Engineer: The target is a KTSC domain-containing protein from Acinetobacter, possibly one domain of it.
Target sequence: MNEDLLTLRLAVQNALLGYTTHELRAVYVKISNKIIYLTMIFDGEISEYWSEIAPEIGTEIISHFSNHSIHENFMRKDYPEKLNFPDFICVYKRYEK
Starting binder, a 63-residue minibinder: MSMRELLRKLRKLVRENPLTEDDIEKIIEAIKRLYGVSEEDAQKLRNVLRQLIQERREARRSQ

Structure prediction before any mutation:
């Protein structure tokens, strides 16, 4: 059983609840060496809303971990560019197609 | 005050002030007095402050 990964998946869902918009394509996470890697993928230029909210998502996630750090990667990859993040777990994906 | 709003305020505080790890417990004690947060929530705030202070320190060193 991977308790940290379970906690991370739940923390991400709670942090996203009520804040997602159409521009957010997907969210990917990975834990390696006590570092949480948070990748959020946006369609189009990252808005003022997301430039403020995305870091707040990361802050809320790390609040659940006393022995980890977090590294965020907020990037633009416009639809229909395919998303390929090996070794990451997809925890959110908007409807596409 | 919700946890999300409190975390937003902490991000602003660390951005605008040169805090160190020595300041964490002082800030947490003040928050507990002002808002009466549980020890569970206080621990979440410690986790956040530690991360934010470390990020600011690392950003300053890379400049």
């Amino acid at each position: 059983m991977n308790e940290d990964l379970l906690t991370l998946r739940l923390a991400v869902q709670n942090a996203l609840l009520g804040y997602t918009t159409h521009e957010l394509r997907a969210v990917y996470v990975k834990i390696s060496n006590k570092i949480i890697y948070l990748t959020m993928i946006f369609d189009g230029e990252i808005s003022e809303y997301w430039s403020e909210i995305a870091p707040e998502i990361g802050t809320e996630i790390i609040s659940h971990f006393s022995n980890h750090s977090i590294h965020e990667n907020f990037m633009r990859k416009d639809y229909p560019e395919k998303l390929n993040f090996p070794d990451f777990i997809c925890v959110y994906k908007r409807y596409e197609k | 005050m919700s946890m999300r709003e409190l975390l937003r305020k902490l991000r602003k505080l660390v951005r605008e002030n040169p805090l160190t790890e020595d300041d964490i417990e002082k800030i947490i004690e003040a928050i507990k007095r002002l808002y009466g947060v549980s020890e569970e929530d206080a621990q979440k705030l410690r986790n956040v402050l530690r991360q934010l202070i470390q990020e600011r320190r690392e950003a300053r060193r890379s400049q």
Nobody has measured binding here; the structures and the effects we discuss are all output from a structure prediction model.

The first mutant swaps valine 48 to alanine. Val48 is on the binder's helix 3 and packs against the target's Thr59 and Ser63. Is this mutant predicted to bind the target weaker than the parent, or stronger?

Analyst: Stronger, most likely, and by a large predicted margin, so alanine 48 is carried forward. Ala48 makes only slight contact with Thr59, Ile62 and Ser63. Perhaps the smaller side chain lets the helix sit better against this surface.

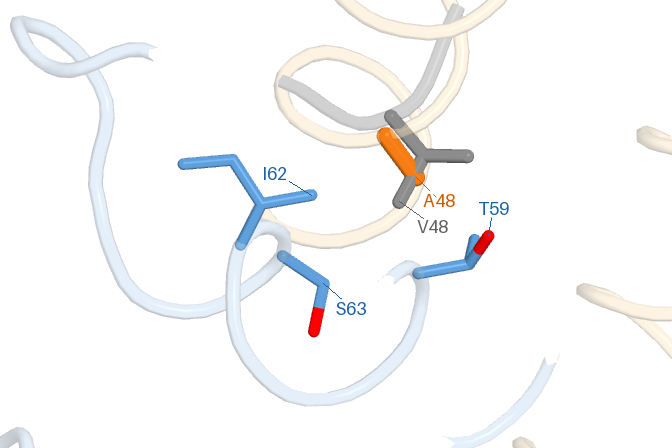
Close-up of valine 48 to alanine, old side chain gray, new one orange, with target residues Thr59, Ile62 and Ser63 in blue. Dashes in these pictures mark polar contacts in a single prediction; the text goes by what most predictions agree on, which may be fewer bonds.

Engineer: Next, a double mutant: arginine 4 to glutamate and lysine 44 to leucine. Arg4, on helix 1, hydrogen-bonds to the backbone of the target's Ala15 and to Tyr19, packs on Tyr19 and forms a salt bridge with Glu60. Lys44, on helix 3, packs on Ser63. Is the pair deleterious to predicted binding?

Analyst: Yes, strongly deleterious by prediction, and the parent stays. The model finds no placement it trusts, so new contacts can't be read. Glutamate would put a negative charge where Arg4 met Glu60, a likely source of repulsion, though the swaps aren't separated here.

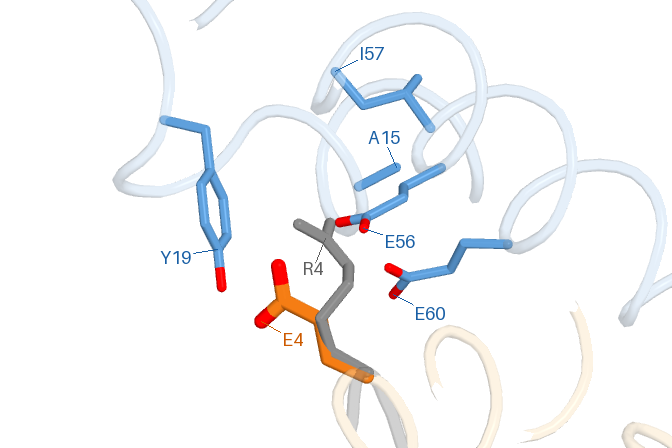
Close-up of arginine 4 to glutamate, laid onto the earlier design's pose, with target residues Ala15, Tyr19, Glu56, Ile57 and Glu60.

Engineer: Now arginine 4 to serine, with leucine 52 to phenylalanine. Arg4 has the contacts just described; Leu52, on helix 3, only grazes the target's Thr59. Might this mutant be expected to bind more poorly?

Analyst: Yes, much poorer binding is expected, and the parent is kept. Again there is no reliable pose. Serine is short and uncharged, so it can't replace the salt bridge to Glu60, but the larger phenylalanine may share the blame.

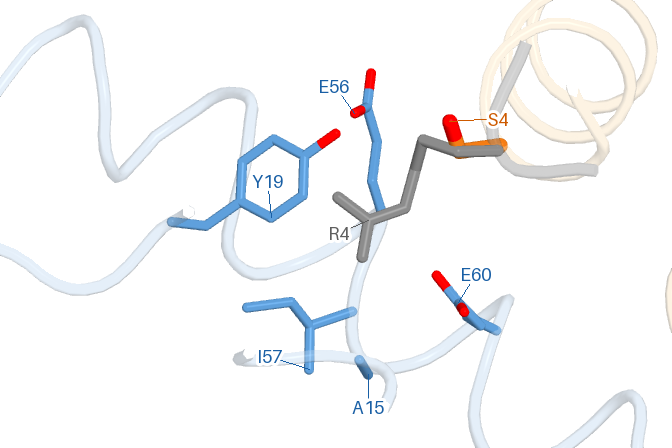
Close-up of arginine 4 to serine, laid onto the earlier design's pose, with target residues Ala15, Tyr19, Glu56, Ile57 and Glu60.

Engineer: Two neighbors on helix 3 next: asparagine 47 to glutamine and alanine 48 to asparagine. Asn47 hydrogen-bonds to the backbone of the target's Ser63 and packs on Ser63, Phe65 and Ser66. Ala48 lies lightly by Thr59, Ile62 and Ser63. How should the mutant be ranked against the parent?

Analyst: Far below the parent, on the predictions, so neither swap is kept. The modelled complex loses its definition. Both new side chains are larger than the old ones, and crowding is a plausible cause; which swap matters more is unknown.

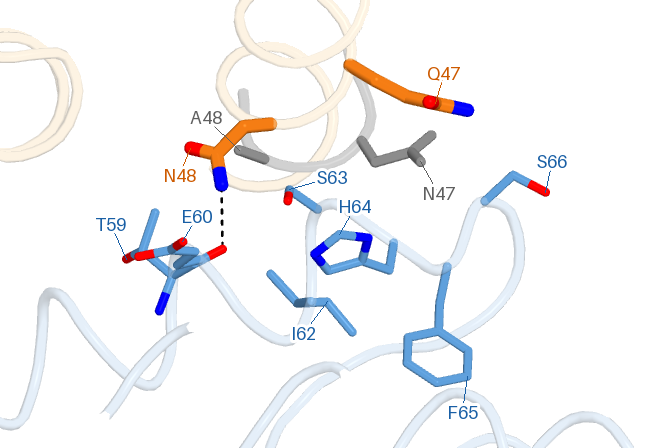
Close-up of asparagine 47 to glutamine and alanine 48 to asparagine, with target residues Thr59, Glu60, Ile62, Ser63, His64, Phe65 and Ser66.

Engineer: What about asparagine 47 to serine with glutamine 51 to glutamate? Asn47 holds the Ser63 backbone, as before. Gln51, one helical turn on, packs on the target's Ile62, Ser69 and Ile70 and hydrogen-bonds to the backbone of Ile70. Is this pair predicted to bind weaker than the parent, or stronger?

Analyst: Much weaker, in the model's prediction; the parent is unchanged. No dependable interface emerges. Serine is shorter than asparagine and may not reach as well, while glutamate adds a negative charge. This pair alone can't apportion the loss.

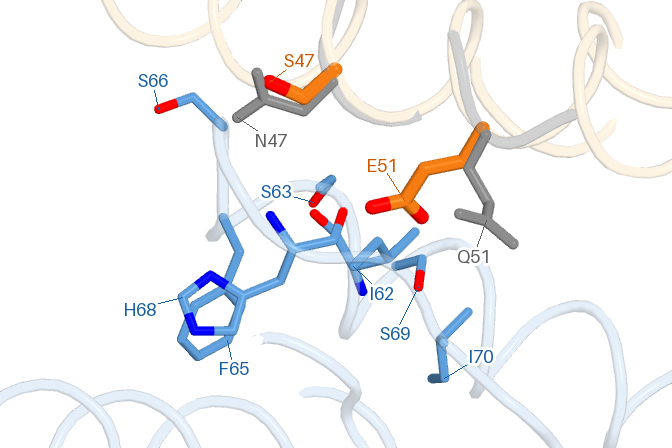
Close-up of asparagine 47 to serine and glutamine 51 to glutamate, laid onto the earlier design's pose, with target residues Ile62, Ser63, Phe65, Ser66, His68, Ser69 and Ile70.

Engineer: Then take glutamine 51 to glutamate by itself, with the same Gln51 contacts at stake. Is it deleterious to predicted binding?

Analyst: Yes, and severely, according to the model, so Gln51 stays. This swap is enough to cost the complex its confident pose. The two side chains are similar in size, so charge is the likelier problem: the binder's Glu55 already sits close to the target's Glu72, and this adds another negative group nearby.

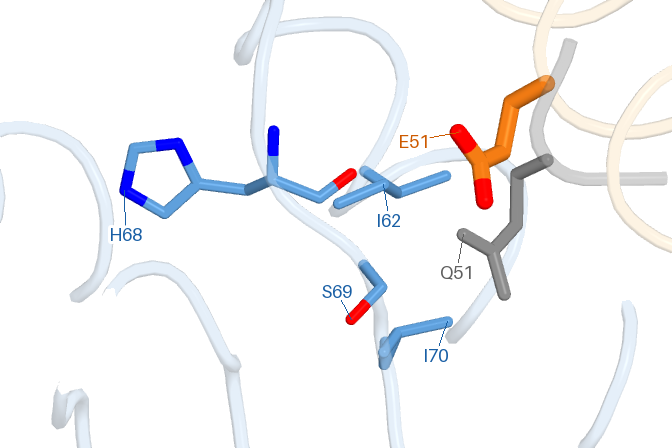
Close-up of glutamine 51 to glutamate, with target residues Ile62, His68, Ser69 and Ile70.

Engineer: Next, arginine 11 to leucine and arginine 50 to leucine. Arg11, on helix 1, packs on the target's Pro55, Glu56 and Thr59 and hydrogen-bonds to Thr59. Arg50, on helix 3, just reaches Ser66. Might this mutant be expected to bind more poorly?

Analyst: Yes, far poorer binding is expected, and both arginines remain in the parent. The predicted arrangement is too uncertain to interpret. Leucine can't form Arg11's side-chain hydrogen bond to Thr59, which may explain part of the loss, but the two swaps are never tested apart.

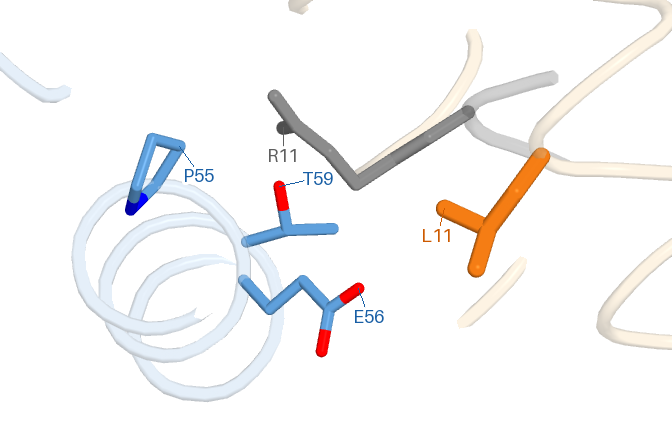
Close-up of arginine 11 to leucine, laid onto the earlier design's pose, with target residues Pro55, Glu56 and Thr59.

Engineer: Now lysine 9 to methionine together with glutamine 51 to glutamate. Lys9, on helix 1, has no steady contact with the target; Gln51 still packs on Ile62, Ser69 and Ile70 and bonds to the Ile70 backbone. How does the mutant rank against the parent?

Analyst: Far below it, as predicted, and the parent stands. The pose is unreliable once more. Glutamate 51 alone already gave a loss this large, so methionine 9 isn't needed to explain it, and its own effect stays unknown.

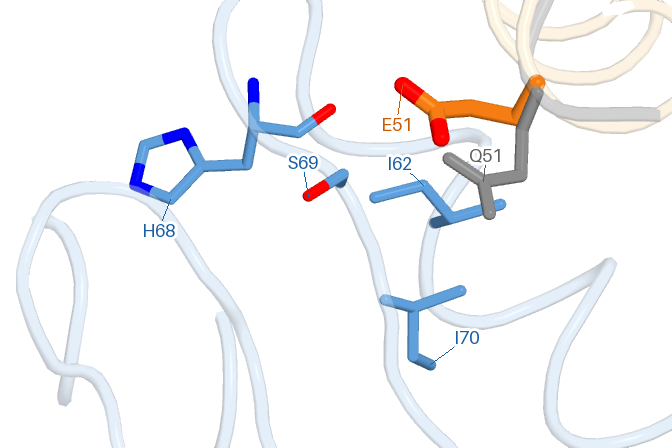
Close-up of glutamine 51 to glutamate, laid onto the earlier design's pose, with target residues Ile62, His68, Ser69 and Ile70.

Engineer: Back to helix 1: arginine 4 to phenylalanine, plus glutamine 43 to lysine on helix 3. Arg4 still contacts the Ala15 backbone, Tyr19 and Glu60; Gln43 hardly meets Ser66. Is the mutant predicted to bind weaker than the parent, or stronger?

Analyst: Much weaker, by prediction, so the parent is retained. The model can't place the partners confidently. Phenylalanine might stack on Tyr19, but it has no charge to pair with Glu60. Lysine 43 came along too, so the cause isn't isolated.

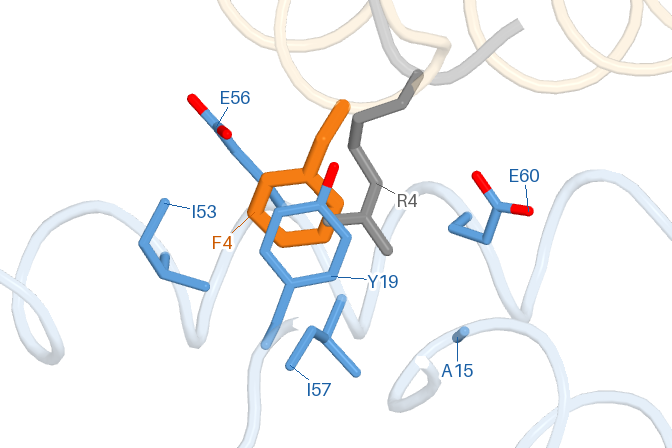
Close-up of arginine 4 to phenylalanine, with target residues Ala15, Tyr19, Ile53, Glu56, Ile57 and Glu60.

Engineer: Next is glutamate 55 to lysine, toward the end of helix 3. Glu55 lies close to the target's Glu72, like charge beside like. Is this swap deleterious to predicted binding?

Analyst: No; it is advantageous in the predictions, and lysine 55 joins the parent. Lys55 forms a salt bridge with Glu72, packs on Ile70 and hydrogen-bonds to its backbone. Turning repulsion into attraction is the likely reason. Elsewhere, Arg4 gains bonds to the backbone of Asn14 and Leu17, and Arg8 gains one to Tyr19.

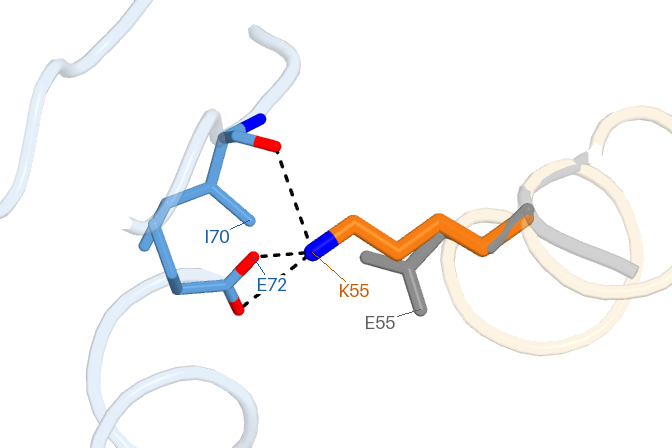
Close-up of glutamate 55 to lysine, with target residues Ile70 and Glu72.

Engineer: With Lys55 in place, try lysine 44 to leucine and glutamine 51 to glutamate. Lys44 packs on the target's Ser63 and His64; Gln51 packs on Ile62, Ser69 and Ile70. Might this mutant be expected to bind more poorly?

Analyst: Yes, much poorer binding is expected, and the parent is unchanged. No trustworthy pose emerges. Together the swaps remove a positive charge and add a negative one, which may suit this acidic stretch badly even with Lys55 present.

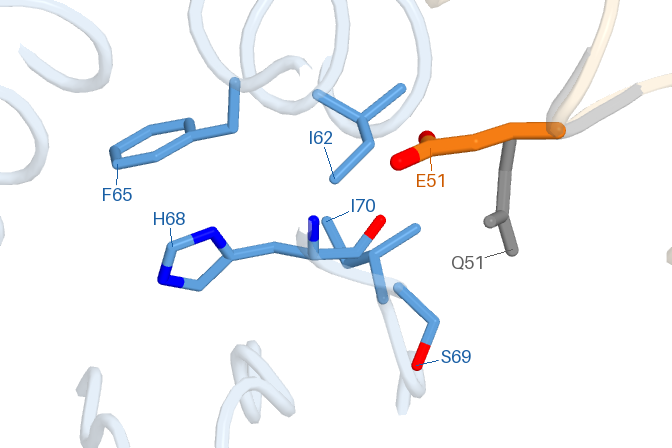
Close-up of glutamine 51 to glutamate, laid onto the earlier design's pose, with target residues Ile62, Phe65, His68, Ser69 and Ile70.

Engineer: Now alanine 48 to tyrosine and glutamine 51 to lysine. Ala48 packs on Ser63, and Gln51 on Ile62, Ser69 and Ile70. How should this one be ranked against the parent?

Analyst: Far below the parent, by prediction; neither swap is kept. The model gives no firm interface. Tyrosine is much bulkier than alanine, so a clash is plausible, but lysine 51 can't be cleared.

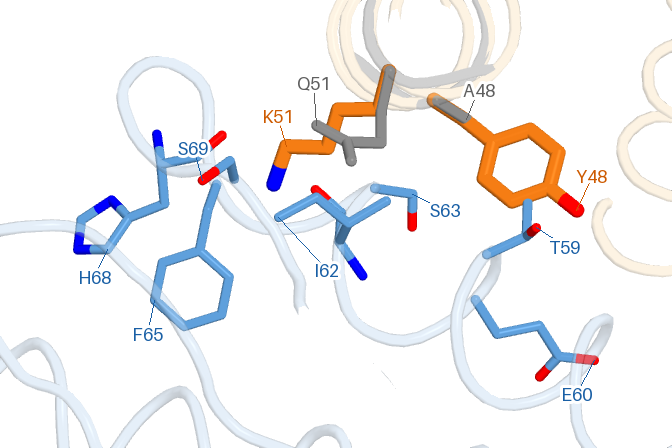
Close-up of alanine 48 to tyrosine and glutamine 51 to lysine, laid onto the earlier design's pose, with target residues Thr59, Glu60, Ile62, Ser63, Phe65, His68 and Ser69.

Engineer: Glutamine 51 to glutamate again, this time with glutamine 54 to arginine. Gln51 has the same packing, and Gln54 has no steady target contact. Is the mutant predicted to bind weaker than the parent, or stronger?

Analyst: Stronger, by prediction, so both swaps are carried forward. Glu51 keeps the packing on Ile62, Ser69 and Ile70 and hydrogen-bonds to the Ile70 backbone; Arg54 lightly touches Ser69 and Ile70. Added positive charge from Arg54, alongside Lys55, may make glutamate tolerable. Arg4's bond to Tyr19 and Leu7's packing on Ser63 are lost, yet the overall prediction improves.

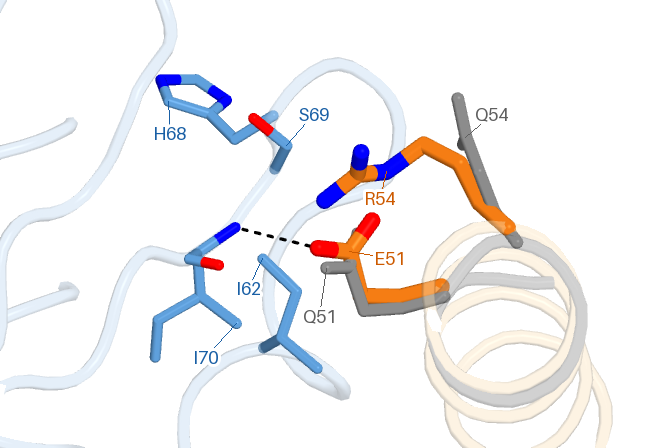
Close-up of glutamine 51 to glutamate and glutamine 54 to arginine, with target residues Ile62, His68, Ser69 and Ile70.

Engineer: So the parent now has Glu51, which packs on three target residues and holds the Ile70 backbone. Is glutamate 51 to asparagine deleterious to predicted binding?

Analyst: Yes, deleterious by prediction, though not drastically; Glu51 stays. Asn51 packs only on Ile62, losing Ser69, Ile70 and the hydrogen bond. Its shorter side chain probably reaches less far.

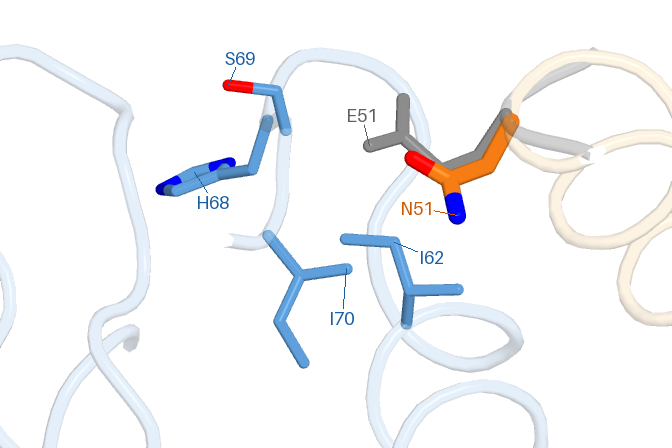
Close-up of glutamate 51 to asparagine, with target residues Ile62, His68, Ser69 and Ile70.

Engineer: Next, glutamate 39 to aspartate and glutamate 40 to alanine, early in helix 3. Neither old residue steadily touches the target. Might this mutant be expected to bind more poorly?

Analyst: No; it is expected to bind better, and both swaps enter the parent. Yet Asp39 and Ala40 make no steady target contact either, so the contacts don't explain the predicted gain, nor show which swap brings it.

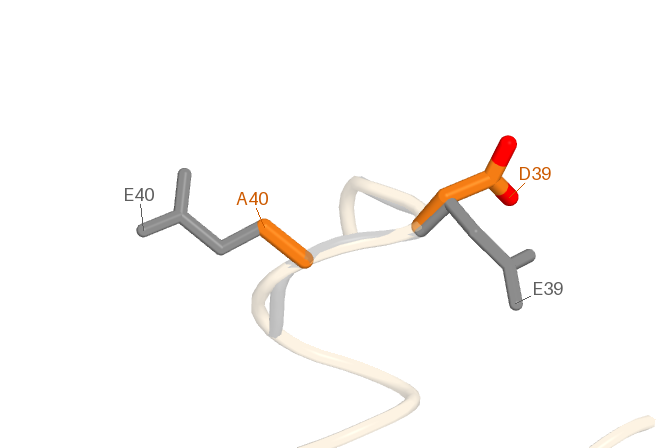
Close-up of glutamate 39 to aspartate and glutamate 40 to alanine; no target residue is close enough to be drawn.

Engineer: Now aspartate 22 to serine on helix 2, with lysine 44 to leucine. Asp22 has no steady target contact; Lys44 packs on Ser63 and His64. How does the mutant rank against the parent?

Analyst: Below the parent, on the predictions, so neither is kept. Leu44 still packs on Ser63 and His64, and Ser22 gains no steady contact. The contact pattern alone doesn't account for the drop.

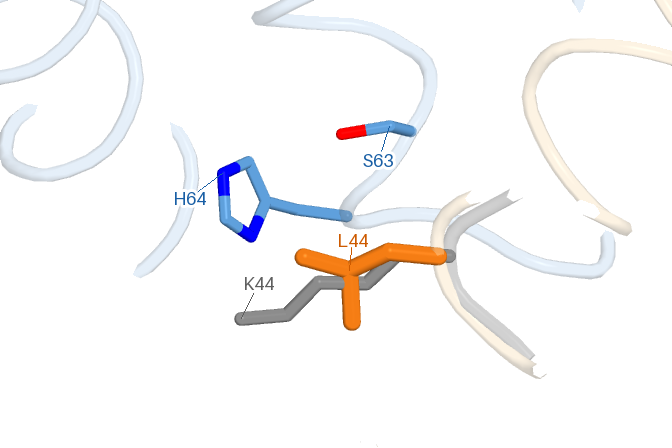
Close-up of lysine 44 to leucine, with target residues Ser63 and His64.

Engineer: And lysine 44 to leucine alone, with the same Ser63 and His64 packing at stake: is it predicted to bind weaker than the parent, or stronger?

Analyst: Weaker, by prediction, so Lys44 remains. The same two residues are packed, so lost contacts don't explain the result. Trading a charged side chain for a greasy one beside polar neighbors may be the cost.

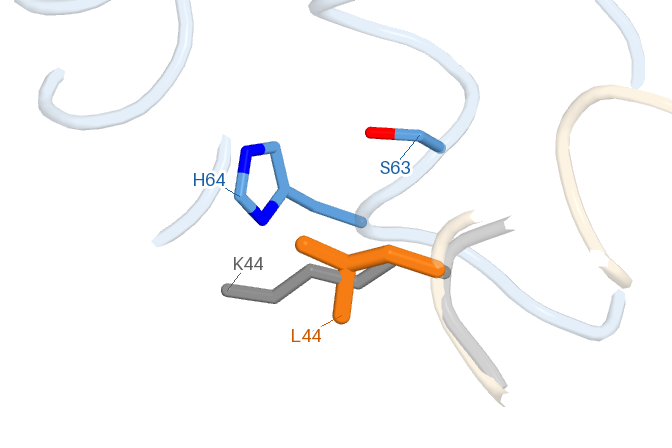
Close-up of lysine 44 to leucine as a single swap, with target residues Ser63 and His64.

Engineer: Then lysine 44 to leucine with leucine 45 to glycine. Lys44 packs as before; Leu45 has no steady target contact. Is the pair deleterious to predicted binding?

Analyst: Yes, strongly so in the model, and the parent is kept. Leu44 keeps its packing and Gly45 makes no steady contact. Arg50 gains a bond to the Phe65 backbone, while Lys55 loses its bond to the Ile70 backbone. Leucine 44 alone cost less, so glycine probably adds harm, perhaps by loosening the helix.

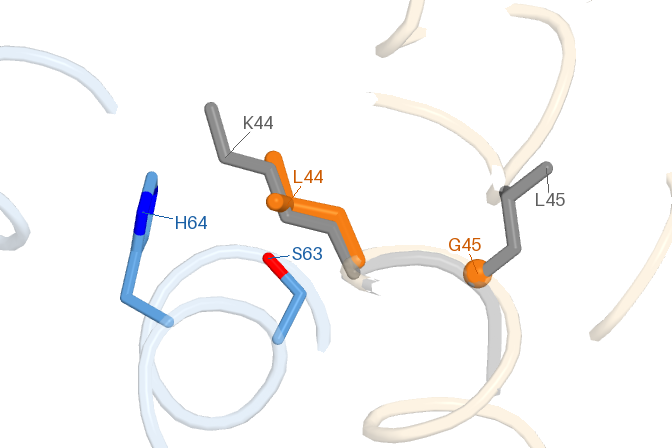
Close-up of lysine 44 to leucine and leucine 45 to glycine, with target residues Ser63 and His64.

Engineer: Which sequence ends up best?

Analyst: The parent with Asp39, Ala40, Ala48, Glu51, Arg54 and Lys55, predicted to be far better than the start.
Final design: MSMRELLRKLRKLVRENPLTEDDIEKIIEAIKRLYGVSDADAQKLRNALRELIRKRREARRSQ

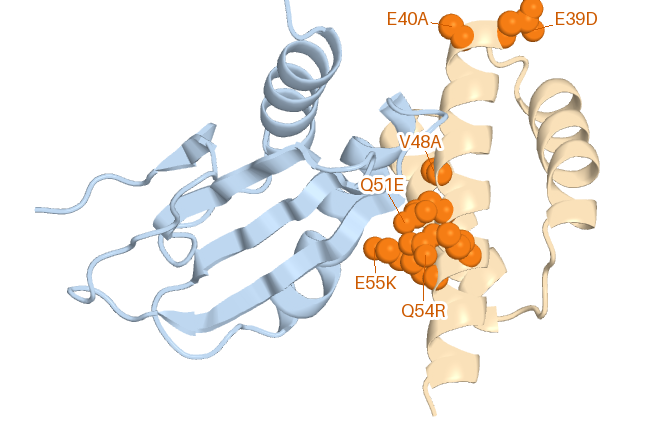
The whole final complex, target pale blue and binder pale orange, with the side chains that differ from the start as orange spheres.

Engineer: What does this target want from a binder?

Analyst: The predictions favor two helices with different jobs. On helix 1, arginines suit the acidic, polar side of the site: Arg4 at Tyr19, Glu60 and nearby backbone, Arg8 at Glu56 and Tyr19, Arg11 at Thr59. Every mutant lacking Arg4 or Arg11 is predicted to fare far worse, though always with a second swap, and Arg8 is never tested.

On helix 3, position 48 favors a small residue; alanine beats valine, while asparagine and tyrosine appear only in failing pairs. Asn47 seems well matched to the Ser63 backbone, but its replacements are never tested alone. Position 44 favors lysine over leucine. Position 55 favors a positive charge facing Glu72. Position 51 depends on its surroundings: glutamate is predicted to hurt beside Glu55, and still fails with Lys55 when leucine 44 comes too, but helps when it arrives with Arg54 and Lys55 is present. Asparagine there is worse.

What to avoid, then, is negative charge near Glu60 or Glu72 without positive charge to balance it, bulk at position 48, and probably glycine within helix 3, the last resting on a single paired mutant.